# Working through a minibinder's interface with a Fibrobacter NADAR protein

The starting design is an 84-residue minibinder that rests three of its helices and a loop against a NADAR domain-containing protein from an unclassified Fibrobacter. All structures here are predicted, and every binding outcome is inferred from them, not measured.

Target sequence: MQQNSIRIYHLTKSCAFVRASDKWGAFSNMGMRFPFLLENTLIKSSEHLYQALKFQNNPSIQSEILDAPNGLESKKTAYKYVKEMQSNRIKIMRFSLFMKYTAYTNYFNDIFEKTRNNDIVEISSKDEFWGTKKISPKTYQGTNALGRLWMEIREQREKIQERKDCFFLLENEIKYTTSVTKTEIGGKIIFPGF

Starting binder: DDDDDDDDDAVFAALLRFLRQAIRASGGKVSANSSDKEFREALAAFFEENPDTPDGRAYFKFASYANPGSRLLVALFRELIRKR

A model of the two together, with the target as the first chain:
Amino acid sequence: MQQNSIRIYHLTKSCAFVRASDKWGAFSNMGMRFPFLLENTLIKSSEHLYQALKFQNNPSIQSEILDAPNGLESKKTAYKYVKEMQSNRIKIMRFSLFMKYTAYTNYFNDIFEKTRNNDIVEISSKDEFWGTKKISPKTYQGTNALGRLWMEIREQREKIQERKDCFFLLENEIKYTTSVTKTEIGGKIIFPGF
Amino acid sequence: DDDDDDDDDAVFAALLRFLRQAIRASGGKVSANSSDKEFREALAAFFEENPDTPDGRAYFKFASYANPGSRLLVALFRELIRKR
Repeated sequence: MQQNSIRIYHLTKSCAFVRASDKWGAFSNMGMRFPFLLENTLIKSSEHLYQALKFQNNPSIQSEILDAPNGLESKKTAYKYVKEMQSNRIKIMRFSLFMKYTAYTNYFNDIFEKTRNNDIVEISSKDEFWGTKKISPKTYQGTNALGRLWMEIREQREKIQERKDCFFLLENEIKYTTSVTKTEIGGKIIFPGF
Repeated sequence: DDDDDDDDDAVFAALLRFLRQAIRASGGKVSANSSDKEFREALAAFFEENPDTPDGRAYFKFASYANPGSRLLVALFRELIRKR
């Protein structure tokens, strides 16, 4: 995937979502109906995990973020400590979505079949990196990094199922260890290098 | 073979209702510090007394697509008790 490339998406060729409640809203980070376990730690949404992984060296901040009641509050909590975009943002989002996918593999495989070969597109009025902004009645423009990561998982889903471990997509990048993160997110090694 | 329950938010809400009912039925026999075995036993006892309810069917539907379903359900049950 070419990171930071800006693309134009056409509504008629896209499975697009704004909110977690939309038809394609299962792809939203903000949905609370997809909790999962990372080791023994309850993760309430992929947004909680993404935001916590920004703070690999600060277990108390990670714990505060994970305790937030929803994805928006987890994001607000993270923003109290850092607002700038992280250089590893793609890596930690990819890991967060991978964990969500592996927790709900059959569910997402069924949705992927319904997407056919259409683009998966997040629509956001404020975020052209993770999503896209409307530029005409039927076209959206942005990096769509969230949608592109889901399309990555869609393409790799047979390989993921074949291996059945959480390191598959990030194998070369998961070898880092953050003992601090391990301590705060369930006392086991969380995939390092995020 | 389409899904009759297309509203996944409603399925998850029904799951949470079912877990809260199980908490009430437990009569305080489980706490946030209870073992996973104790939580599973409380859920099993509740199922035996309530084998076919709309919320119980939502629980089984959710368990059918979450992996690993039983550990996650115990974790959700524990979280609901912790927040009381």

Binder helix 1 meets target M32, R33, P35 and Y107. Helix 3 and the following loop lie against target A103, Y104 and Y107, while helix 4 runs along the target's stretch from P35 to K44. Each step mutates the parent, meaning the best design so far, and is judged against it. Mutations always refer to the binder.

## Helices 1 and 4 around target P35

Where F12I is made in helix 1, the binder's predicted affinity slips. F12 lies against target M32, R33 and P35, whereas isoleucine reaches only R33. The binder also shifts, and its D8 loses a hydrogen bond to target Y107. The broad ring probably covers a patch that the smaller, branched side chain cannot span, and F12 stays.

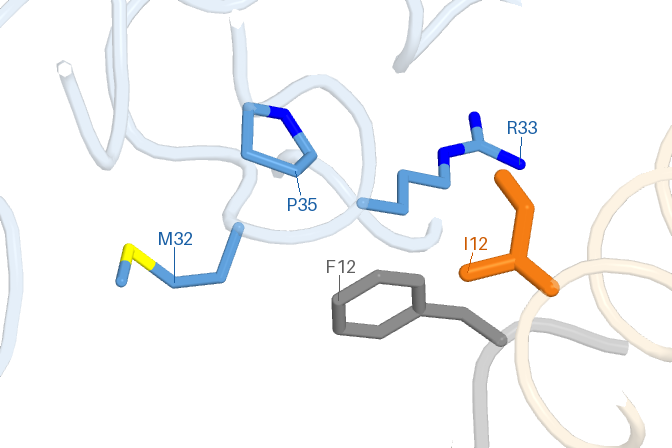
F12I beside target M32, R33 and P35, with the old side chain in gray, the new one in orange and target residues in blue. Dashes in these pictures mark polar contacts in a single prediction; only those that persist from model to model count as bonds in the text.

Introduced into helix 4, L72S is a major setback for predicted binding. The leucine sits against target P35 and F36, but with serine the binder cannot be placed reliably, so there are no new contacts to read. A small polar group likely leaves this hydrophobic surface uncovered.

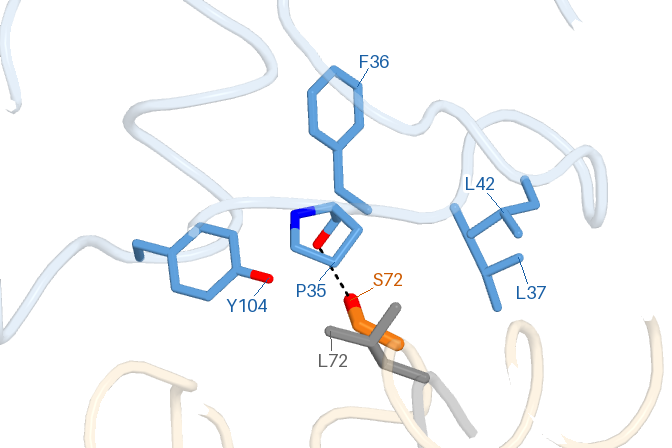
L72S with target P35, F36, L37, L42 and Y104.

If we introduce R71V next door, what we expect to see is looser binding. Arginine touches target L37 and forms hydrogen bonds to N40 and the backbone of E39. Valine keeps only the L37 contact, which suggests that arginine's polar tip does useful work.

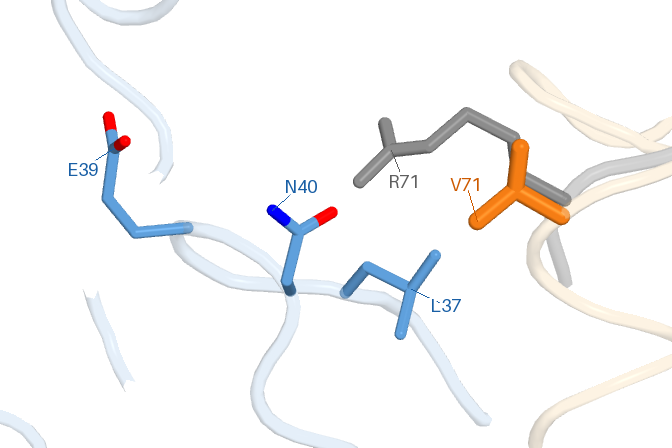
R71V with target L37, E39 and N40.

With L76Q in place, the modelled binder engages the target far worse than the parent does. L76, a turn along helix 4 from L72, nestles against target P35 and L42, and the glutamine variant yields no dependable arrangement of the complex. An amide is presumably a poor match for these two nonpolar side chains.

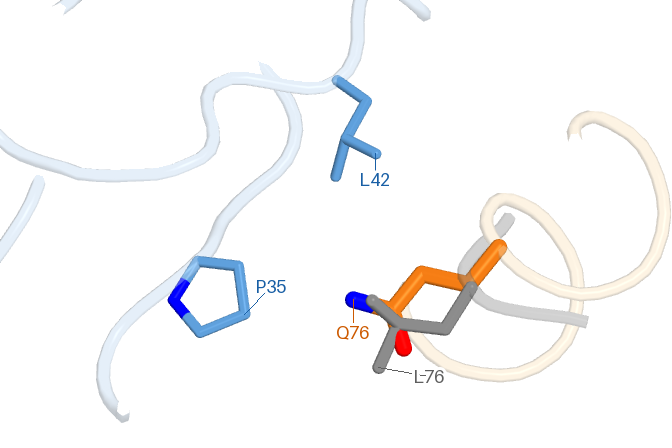
L76Q with target P35 and L42.

## Around target Y104, Y107 and R33

The modelled interface after Y65V/L72M is plausibly much less stable. In helix 3, Y65 leans on target Y107, and valine touches both Y104 and Y107. Methionine at 72 keeps leucine's partners, target P35 and F36. The binder moves, however: its D8 leaves target Y107 for G31 and the M32 backbone, its F62 picks up target R33, and its D9 loses a salt bridge to that arginine. Neither mutation can be blamed alone.

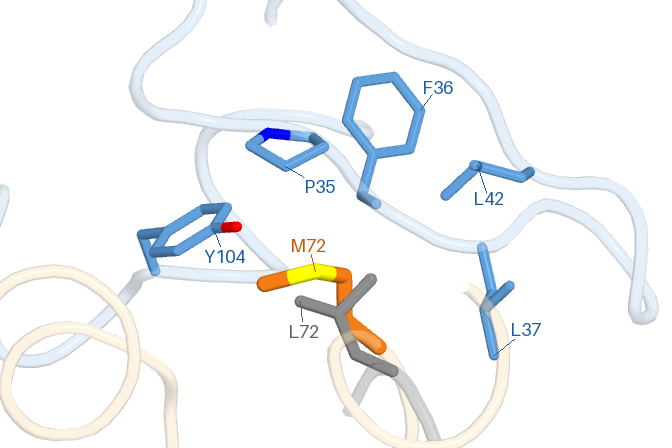
L72M with target P35, F36, L37, L42 and Y104.

Where Y65A is made, computed affinity falls sharply. The ring's contact with target Y107 is gone, and alanine only grazes A103. The binder repositions, and its R71 loses the hydrogen bond to the target's E39 backbone. Position 65 seems to need enough bulk to keep the binder seated.

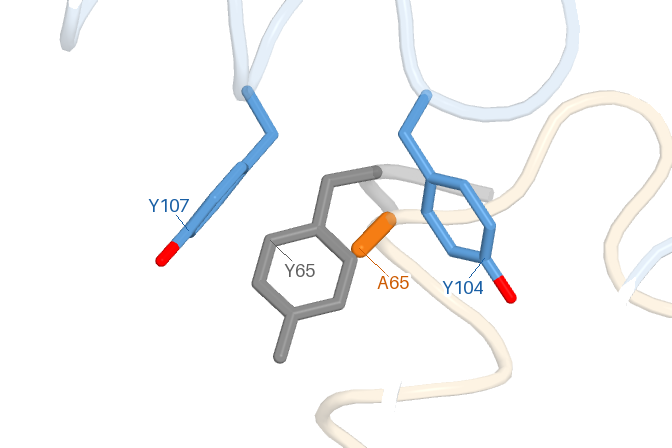
Y65A with target Y104 and Y107.

Introduced together, D8P/F62Y are an improvement for predicted binding. Proline at 8 keeps the contact with target R33 but gives up aspartate's packing and hydrogen bond with Y107. In helix 3, F62 rests on target Y104, while the new tyrosine makes a hydrogen bond to the R33 backbone. The added hydroxyl is an appealing explanation, although proline could also help by stiffening helix 1, and the step does not separate the two. This double mutant replaces the starting design as the parent.

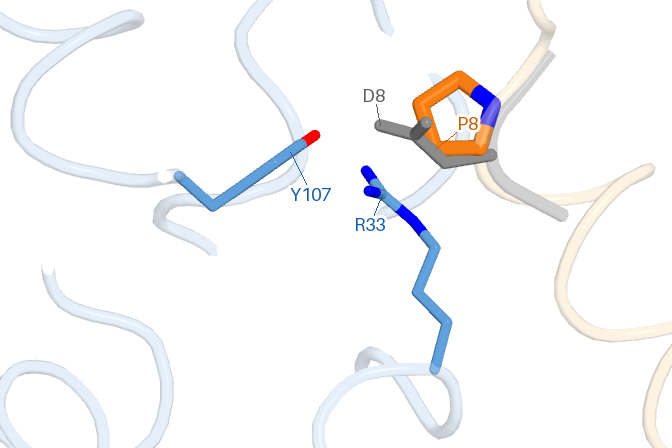
D8P with target R33 and Y107.

## The loop and the face of helix 4

With A66S in the loop, the target is predicted to be engaged worse than by the parent. Alanine and serine both touch target Y104, so the contacts do not explain the loss. One possibility is that a hydroxyl is costly to remove from water beside that ring.

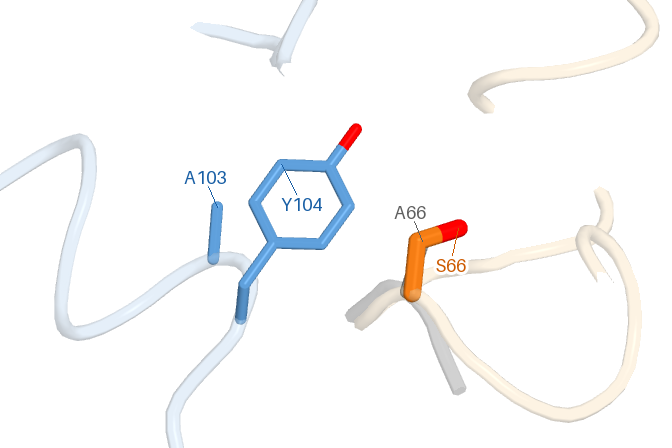
A66S with target A103 and Y104.

After A75L, the computed interface is plausibly far less stable. A75 in helix 4 sits against target L42, and with leucine no trustworthy binding position emerges. The helix probably approaches so closely here that there is room for little more than a methyl group, even though the neighbour is hydrophobic.

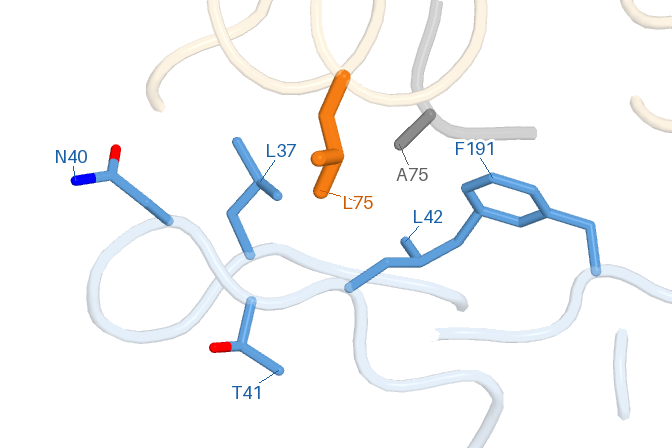
A75L with target L37, N40, T41, L42 and F191.

Where L72Y is made, predicted affinity drops steeply. Leucine's fit against target P35 and F36 gives way to a complex too uncertain to interpret. Taken with the serine result, this suggests a site that suits a medium-sized nonpolar side chain, with tyrosine too bulky or too polar at its tip.

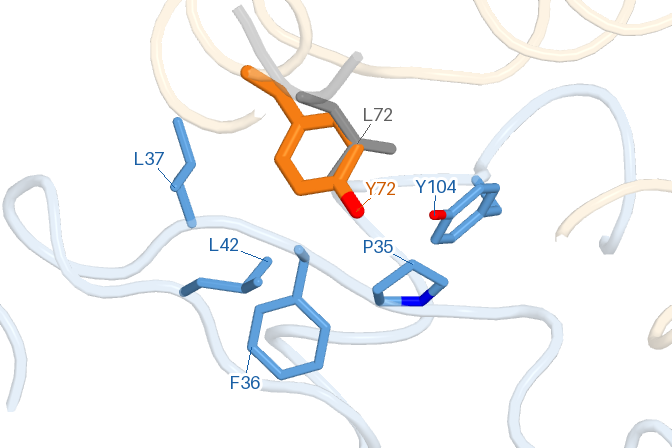
L72Y with target P35, F36, L37, L42 and Y104.

Introduced into the loop, A66M is a setback for modelled binding. Methionine touches target Y104 as alanine does, but its surroundings rearrange. Binder N67 trades its backbone hydrogen bond with target A103 for a bond to the T102 backbone, and binder R71 loses hold of target L37 and E39. New contacts from binder Y62 and L72 to target Y104 apparently do not compensate. Since serine also loses, this position seems best kept both small and nonpolar.

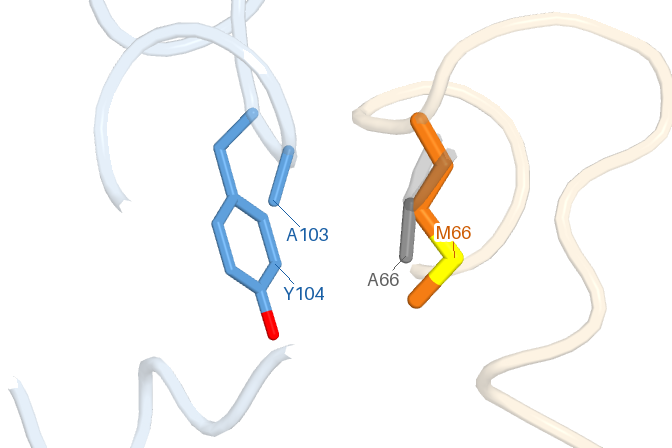
A66M with target A103 and Y104.

## The edges of the interface

If we introduce S70P, what we see in the prediction is tighter binding. Neither residue makes a lasting contact with the target, so the contacts offer no explanation. Position 70 lies at the beginning of helix 4, where proline is often well tolerated, and its rigidity may steady the backbone leading into binder R71 and L72. S70P joins D8P/F62Y in the parent.

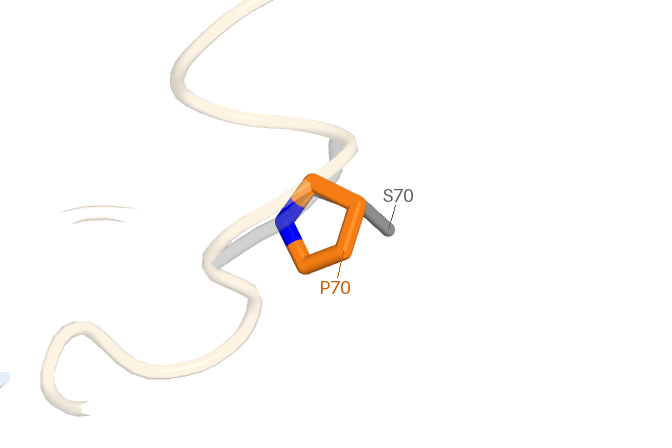
S70P, with no target residue near enough to be drawn.

With D9L/R82N in place, the binder is expected to engage the target worse than the parent does. In this parent, D9 forms a salt bridge with target R33, and R82, near the end of helix 4, forms one with target D67. Leucine instead lies against target S21 and R33, while asparagine finds no steady partner. Binder K83 also loses its bridge to D67, though binder E79 no longer sits unfavorably close to that acid. The lost charge pairs are a likely cause, but the cost cannot be divided between the mutations.

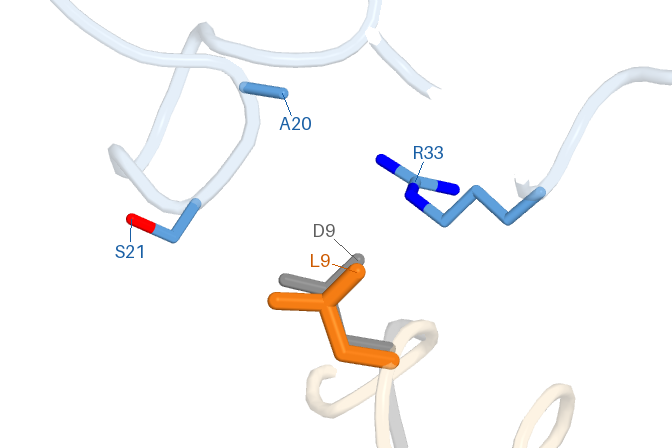
D9L with target A20, S21 and R33.

## Helix 3 against the target's tyrosines

The predicted interface after Y65M is plausibly more stable. In the current parent, Y65 rests on target Y104, whereas methionine reaches both Y104 and Y107. A long, flexible side chain may adapt well to the two rings, supplying bulk that alanine lacks. Valine also touches both in the earlier losing pair, so touching them is no guarantee, although that design has a different parent and a second mutation. Y65M is carried forward.

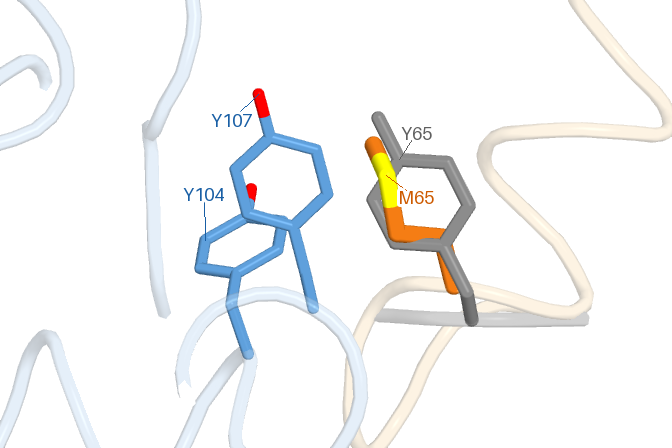
Y65M with target Y104 and Y107.

Where Y62W is made, the binder's computed affinity falls a long way. Tryptophan keeps a hydrogen bond to the target's R33 backbone, but leaves Y104 to press against R33 and P35. The binder shifts, gaining contacts with target A20, S21 and F34. Meanwhile, binder F12 loses target R33, binder N67 loses its bond to target A103, and binder K83 loses its bridge to target D67. The larger ring appears to fit only by displacing the rest of the interface, and Y62 stays.

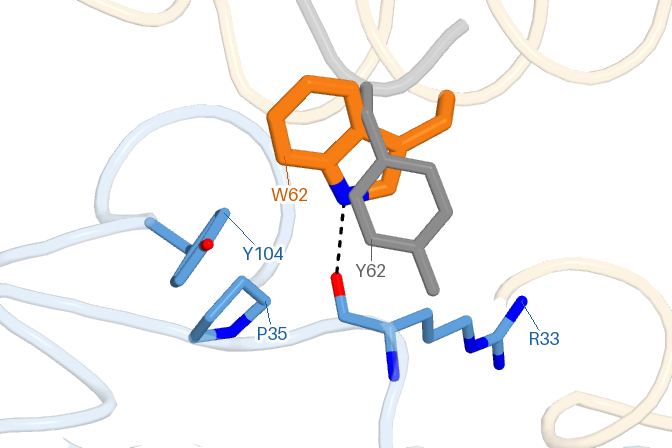
Y62W with target R33, P35 and Y104, the old binder laid onto the new pose.

## The whole interface

The best design overall is D8P/F62Y/Y65M/S70P. It is predicted to bind far better than the starting design, and its interface is modelled with confidence.

Final binder: DDDDDDDPDAVFAALLRFLRQAIRASGGKVSANSSDKEFREALAAFFEENPDTPDGRAYFKYASMANPGPRLLVALFRELIRKR

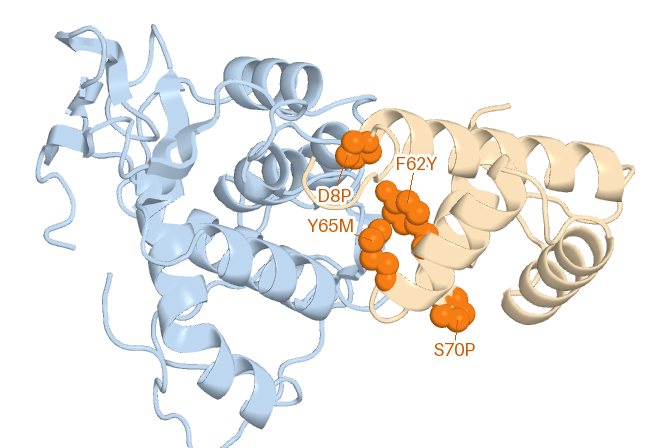
The whole final complex, with the target in pale blue, the binder in pale orange and the side chains that differ from the start as orange spheres.

The predictions favor a closely fitted hydrophobic center around target P35 and L42. On the binder, that means a broad ring at 12, leucines at 72 and 76, and a small alanine at 75. Against target Y104 and Y107, they favor flexible methionine at 65 and alanine at 66, beside the backbone hydrogen bond from binder N67 to target A103. Tyrosine at 62, which bonds to the target's R33 backbone, is favored together with proline at 8, and proline at 70 helps without any steady target contact.

Around that center, the predictions favor keeping the binder's polar anchors: arginine at 71 for target E39 and N40 and, judged only as a pair, an acid at 9 for target R33 and a base at 82 for target D67. They argue against polar replacements at 66, 72 and 76, against trimming 12 to isoleucine or 65 to alanine, and against oversized side chains at 62, 66, 72 and 75, even when the extra bulk brings new contacts.